Target, a DUF5753 domain-containing protein from Oomycota: MVHYTLAGRVSSEEYAICDRLLDIMAAILPDCQITKLPSRTDRWPNDAAKLMRLYGFNLPTSSNLVISDVAIWTDTGRLLCSDVDTFSTFVGRNYGVQLDLTEAEVLLYIKANVDELRRQEQQAGDMAT

Starting design, a 63-residue minibinder: SNSEEAKRRNLRIQILFAYIKIMDAKGIDFDKYIDEVAEMLEKSSDKELEEILKKLEEILKKQ

Structure prediction before any mutation:
């Protein structure tokens, strides 16, 4: 069993592609678990900084600002990758899964992911403490 | 072991991000509390972490 965690900027193309690759992997692989930690675009720099400061992930930065849109890790506790090209290569090489989306399809998945995050935020805001 | 520690760390990260999402949705500045919450999570047992995450996920999913 392998547990993959994807964190990233929900409005990014890289998040959408990695999200779809993970969903395909979970559908094909019987012992694959997935956790998704999407962040709003305005939150992602702060959320990514917390991954680095509190949990030691070495994400790419420029002038102390995270420049990647995704971070993917496994149960080893180490960062697997921080970009879609590296993750796509890893998935293709290890699992034979390849994803070839048009730009229109990527935008559709971005919209779906953004809408789901908004739904979760609305529900969380509506819950009584 | 290192594998067990990595799984606990992933659980703590999931809990932290759940708190971030919930507090942001309620208009609360979680950055004021982040270090205290992270420290509490570091001291929590596996059973306590699982219980916390389950409660927070119910809030986020609502079903």
């Amino acid at each position: 069993m392998v547990h993959y965690t994807l964190a990233g900027r929900v409005s990014s193309e890289e998040y959408a592609i990695c999200d779809r690759l993970l969903d395909i992997m979970a559908a094909i692989l019987p012992d694959c678990q997935i956790t998704k930690l999407p962040s709003r675009t305005d939150r992602w720099p702060n959320d990514a900084a917390k991954l680095m400061r509190l949990y030691g992930f070495n994400l790419p930065t420029s002038s102390n600002l995270v420049i990647s849109d995704v971070a993917i890790w496994t149960d080893t506790g180490r960062l697997l990758c921080s970009d879609v090209d590296t993750f796509s290569t890893f998935v293709g090489r290890n699992y034979g899964v390849q994803l070839d989306l048009t730009e229109a399809e990527v935008l559709l998945y971005i919209k779906a992911n953004v809408d789901e995050l908004r739904r979760q935020e609305q529900q969380a805001g509506d819950m009584a403490t | 072991s290192n594998s067990e520690e990595a799984k606990r760390r992933n659980l703590r990260i999931q809990i932290l991000f759940a708190y971030i999402k919930i507090m942001d949705a309620k208009g609360i500045d979680f950055d004021k509390y982040i270090d205290e919450v992270a420290e509490m999570l570091e001291k929590s047992s596996d059973k306590e972490l699982e219980e916390i995450l389950k409660k927070l996920e119910e809030i986020l999913k609502k079903q």

The site on the target has a hydrophobic center that includes Leu37, Leu51, Tyr55, Phe57 and Trp73. Around it lie a loop at Asp75 to Arg78, a charged helical edge carrying Arg43, Asp47, Lys50 and Arg53, and a helical stretch from Leu117 to Gly125. The binder lays its first helix across the center and its second along the charged edge. Each round is compared with the reference, the best design so far. All structures and binding effects here are computed predictions, not measurements.

With R12V+I13M, affinity will probably fall sharply. In the reference, binder Arg12 rests against target Tyr55, and binder Ile13 nestles among target Tyr55, Phe57 and Trp73. The variant cannot be placed reliably on the target. Flexible methionine may fit this aromatic pocket poorly, but either replacement could be responsible.

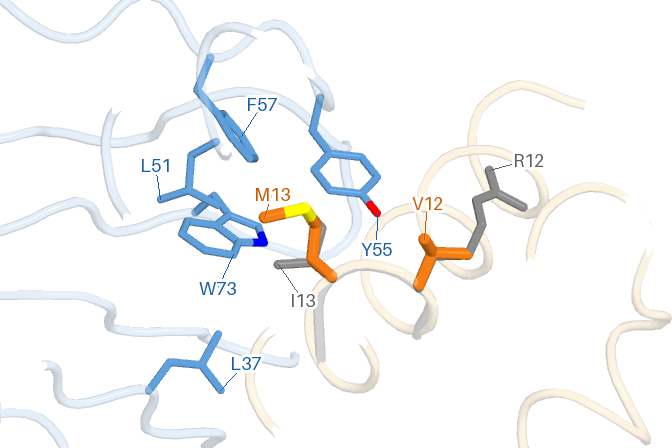
R12V+I13M overlaid on the reference pose, with old side chains in gray, new ones in orange, and target residues including Tyr55, Phe57 and Trp73 in blue. Only one of the repeated predictions is pictured each time, with dashes for its possible hydrogen bonds; the discussion ignores those that don't recur across predictions.

Judged against the reference, I13V confers much weaker predicted binding. Valine still touches target Tyr55 and Trp73 but no longer reaches Phe57. It is only one carbon smaller than isoleucine, which suggests that this pocket needs to be filled closely.

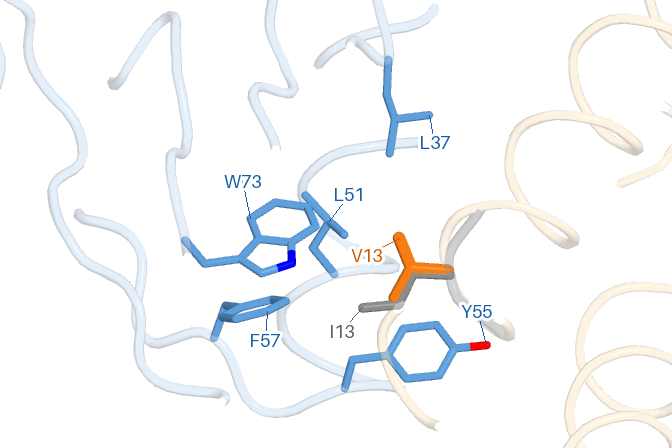
I13V beside target Tyr55, Phe57 and Trp73.

The next round evaluates K21E, and this binder is expected to bind far more weakly. Binder Lys21 lies against target Leu117 and hydrogen-bonds to target Gln120, whereas the variant has no dependable binding position. Glutamate offers less hydrocarbon for packing and may be repelled by nearby target Glu121.

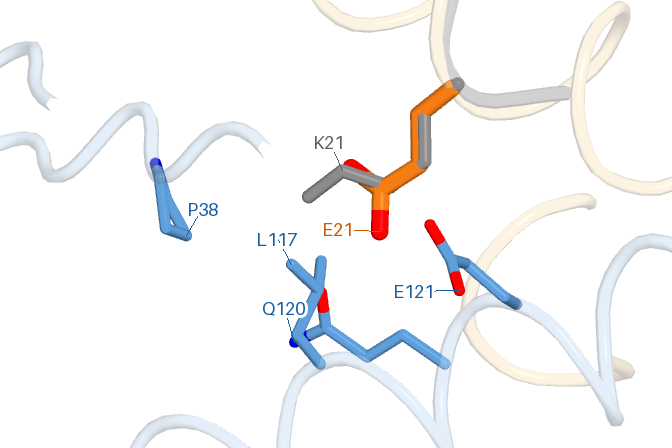
K21E overlaid on the reference pose, near target Leu117, Gln120 and Glu121.

What Q14D+D35S produces in the model is much weaker binding. In the reference, binder Gln14 contacts target Thr35, and binder Asp35 forms a salt bridge with target Arg53. Serine cannot keep that charge pair, but with two replacements and no trustworthy complex, the cause remains open.

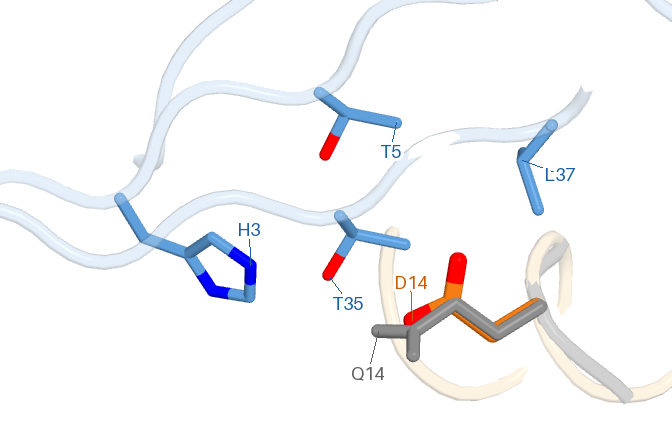
Q14D overlaid on the reference pose, near target Thr5, Thr35 and Leu37.

If N10T+K21R goes ahead, the reference is predicted to remain the better binder. Binder Thr10 keeps the hydrogen bond to target Trp73, and binder Arg21 keeps the one to target Gln120 but leaves Leu117. Packing also lapses at binder Arg12, Ile20 and Ile59. Preserving hydrogen bonds is apparently not enough when the fit around them loosens.

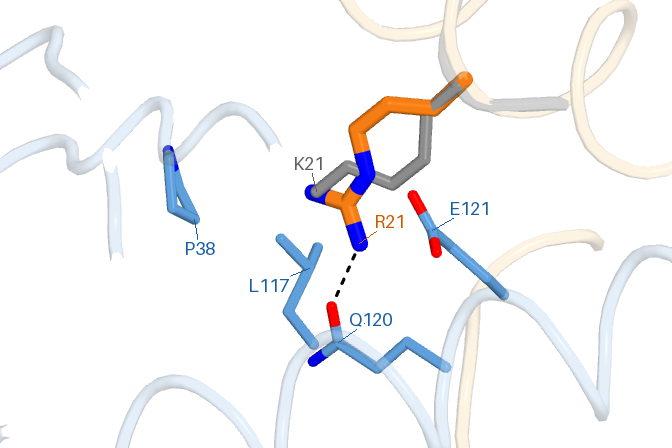
K21R beside target Pro38, Leu117 and Gln120.

With F30R, affinity is expected to increase. Phe30, on the binder's second helix, has no lasting contact with the target. Arginine reaches the charged edge, forming a salt bridge with target Asp47 and a hydrogen bond to target Asn46. It also lies against the like charge of target Arg43, which binder Asp24 now pairs with and may offset. These polar gains seem to outweigh lost packing at binder Arg12 and Ile20. F30R is carried forward as the new reference.

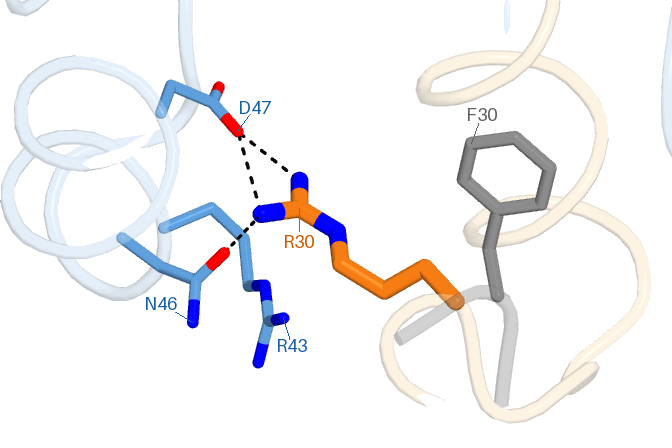
F30R beside target Arg43, Asn46 and Asp47.

Judged against this reference, F17Q+A25L confers greatly diminished predicted binding. Binder Phe17 covers target Leu37, Asp47 and Leu51, while binder Ala25 sits against target Glu121 and Ala124. No convincing complex emerges for the variant. Making a central residue polar and crowding a small position are both plausible causes.

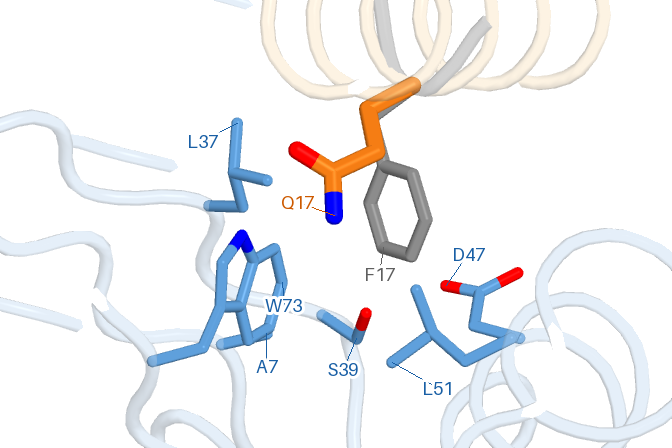
F17Q overlaid on the reference pose, near target Leu37, Asp47 and Leu51.

The next round evaluates I22L+E42K, which is predicted to bind more weakly. Binder residue 22 only grazes target Ala124 in either form, and binder Lys42 gives up glutamate's faint contact with target Tyr55. Binder Ala25 also parts from target Glu121. These small shifts do not clearly explain the result.

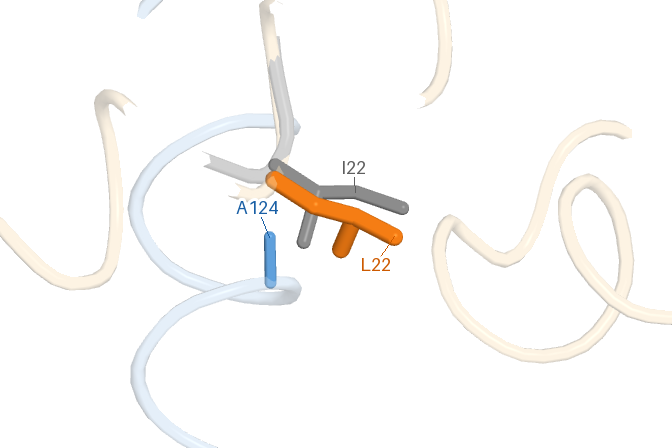
I22L beside target Ala124.

What R30N+A38L produces is far weaker modeled binding. Short, neutral Asn30 on the binder hydrogen-bonds to target Lys50 but loses arginine's links to target Asn46 and Asp47. Binder Leu38 touches target Leu54, as alanine does. Elsewhere, binder Asp24 sits near the like charge of target Asp47, and contacts with target Phe57 and Arg53 disappear. Either replacement could be shifting the fit.

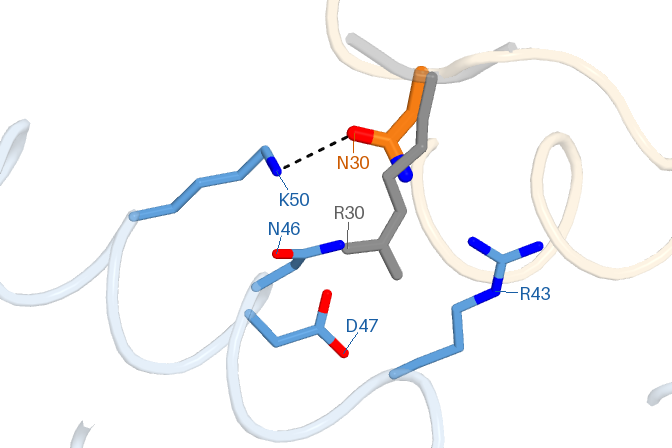
R30N beside target Arg43, Asn46, Asp47 and Lys50.

If A6Y+K61Q goes ahead, the reference is predicted to be outperformed. Binder Ala6 touches only target Thr76, whereas tyrosine spreads across the target loop from Asp75 to Gly77. Binder Arg9 gains packing on target Phe57 while losing a hydrogen bond to the backbone of target Tyr55, and binder Ile13 reaches target Leu51. Binder Gln61 merely brushes target Arg119 and Gln123, without the earlier backbone hydrogen bond to Gln123. The broad ring may help, though this round does not isolate it. Both replacements join the reference.

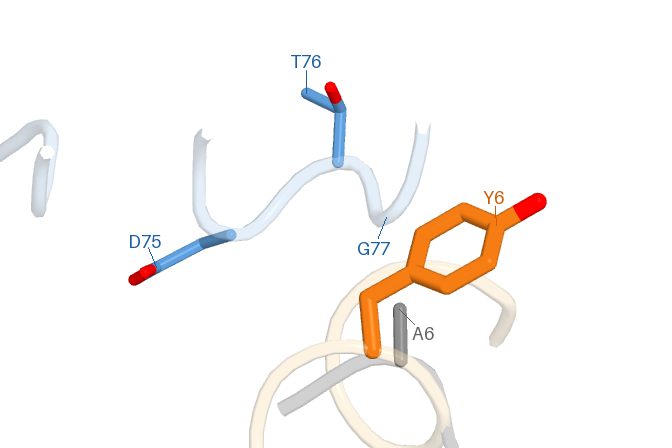
A6Y beside target Asp75, Thr76 and Gly77.

With Q14G+K26G, affinity will probably drop steeply. Binder position 14 loses its contact with target Thr35, and position 26 loses its hydrogen bonds to the backbone of target Ala124 and Met127. Glycine also tends to destabilize helices, so the binder's first helix may itself suffer.

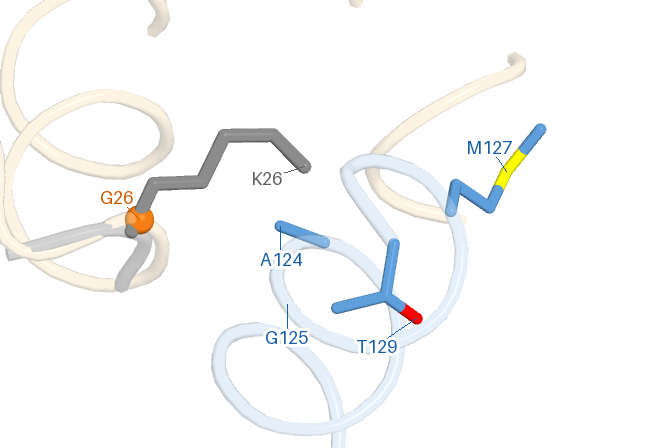
K26G beside target Ala124, Gly125 and Met127.

Judged against the reference, Y6A+E58K confers diminished predicted binding. Back as alanine, binder residue 6 touches only target Thr76, and the packing recently gained by binder Arg9 and Ile13 goes away. Binder residue 58 has no persistent target contact in either form. This points toward tyrosine as the useful part of A6Y+K61Q, although the charge reversal could also matter.

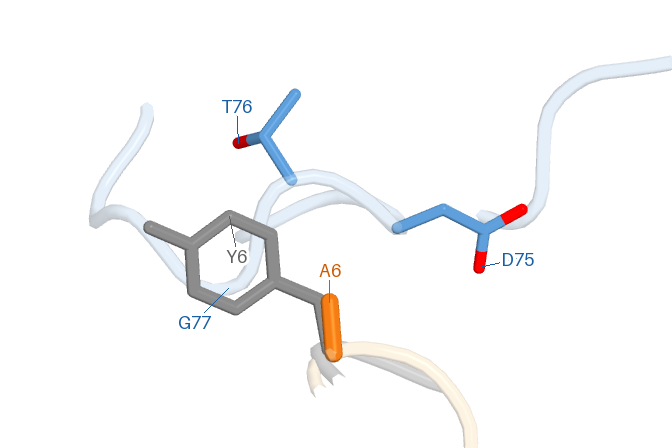
Y6A beside target Asp75, Thr76 and Gly77.

The next round evaluates I20V+D35V, which is expected to bind far more weakly. In the reference, binder Ile20 only skims target Asp47, while binder Asp35 pairs with target Arg53. The variant finds no reliable placement. The parallel with Q14D+D35S suggests that this salt bridge matters, but neither round changes Asp35 alone.

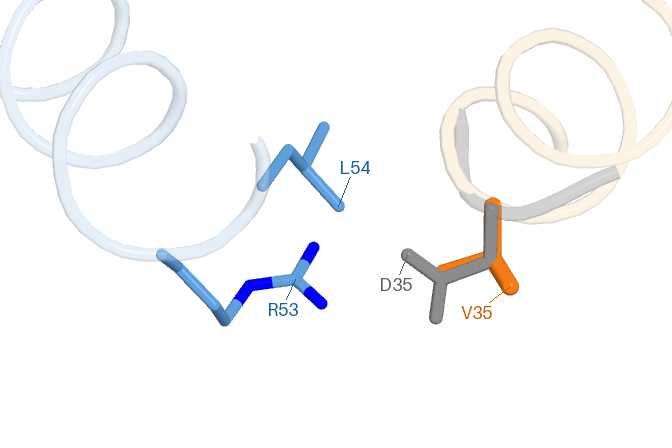
D35V overlaid on the reference pose, near target Arg53 and Leu54.

What I34E produces is much weaker predicted binding. Glutamate keeps isoleucine's contact with target Lys50 and even adds a salt bridge to it. However, binder Arg30 lets go of target Asn46, and binder Ala38 leaves target Leu54. A new charge pair may not repay the cost of stripping water from a carboxylate and unsettling its neighbors.

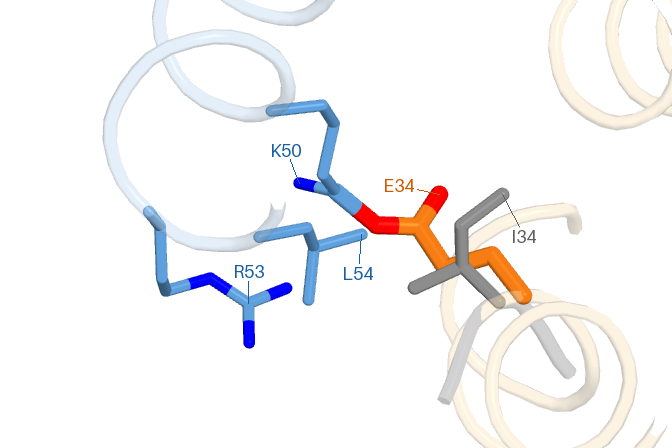
I34E beside target Lys50, Arg53 and Leu54.

If Y6Q+L60N goes ahead, the reference is expected to stay the better binder. Binder Gln6, like alanine, contacts only target Thr76, and binder Asn60 loses most of leucine's light contact with the target helix around Gln120. A new hydrogen bond from binder Gln14 to target Thr5 comes alongside losses at target Phe57 and Thr74. This again fits a preference for a ring at binder position 6, without proving it.

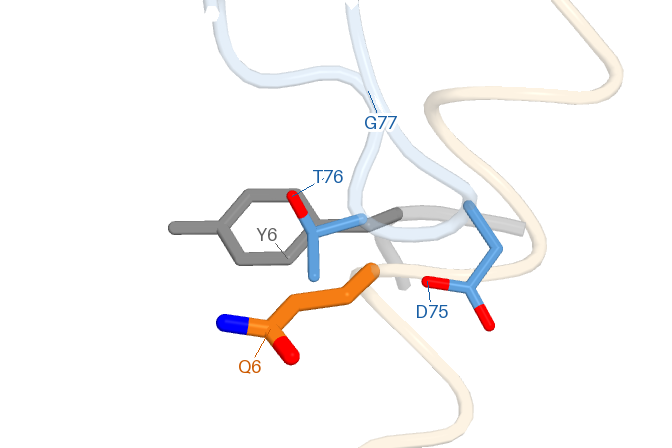
Y6Q beside target Asp75, Thr76 and Gly77.

With K21Y+D31E, affinity is predicted to increase. Binder Tyr21 keeps lysine's contact with target Leu117, and it also lies against target Pro38 and hydrogen-bonds to that residue's backbone. Binder Glu31 keeps the salt bridge to target Lys50 and, being longer than aspartate, adds a hydrogen bond to target Asn46. Binder Leu60 settles against target Gln120, while binder Arg30 loses packing on target Asn46. Each replacement keeps a contact and adds to it, so either may contribute. Both are carried forward.

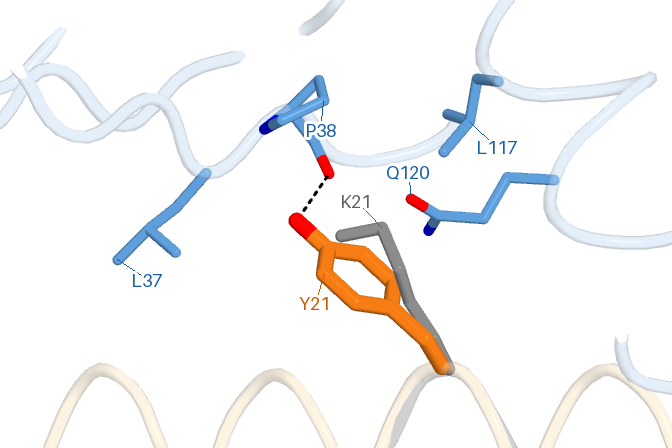
K21Y beside target Leu37, Pro38, Leu117 and Gln120.

The best design overall is A6Y+K21Y+F30R+D31E+K61Q. It is predicted to bind far better than the starting design, and its interface is modeled with confidence.

Final design: SNSEEYKRRNLRIQILFAYIYIMDAKGIDREKYIDEVAEMLEKSSDKELEEILKKLEEILQKQ

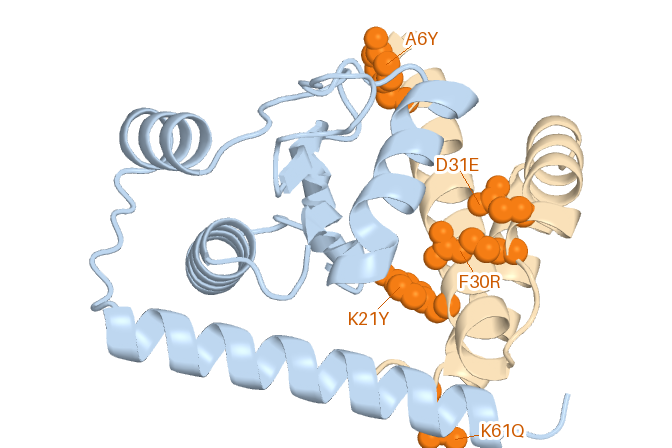
The whole final complex, with the target in pale blue, the binder in pale orange, and side chains that differ from the start as orange spheres.

On the binder's first helix, the predictions favor close hydrophobic packing, with Ile13 in the target's aromatic pocket and, less directly tested, Phe17 over target Leu37 and Leu51. On either side they favor tyrosine, at binder position 6 across the target's Asp75 loop and at position 21 between target Pro38 and Leu117, though each arrives with a second replacement. Binder Asn10, Gln14 and Lys26 supply polar side chains around this core.

On the second helix, they favor charges that complement the target's edge: binder Arg30 for target Asp47, binder Glu31 for target Lys50, and binder Asp35 for target Arg53, with binder Ile34 left hydrophobic. They disfavor shrinking Ile13 or placing glutamate at binder position 21 or 34. Paired replacements also caution against putting glycines in the first helix, making position 17 polar, or removing the charge at 30 or 35.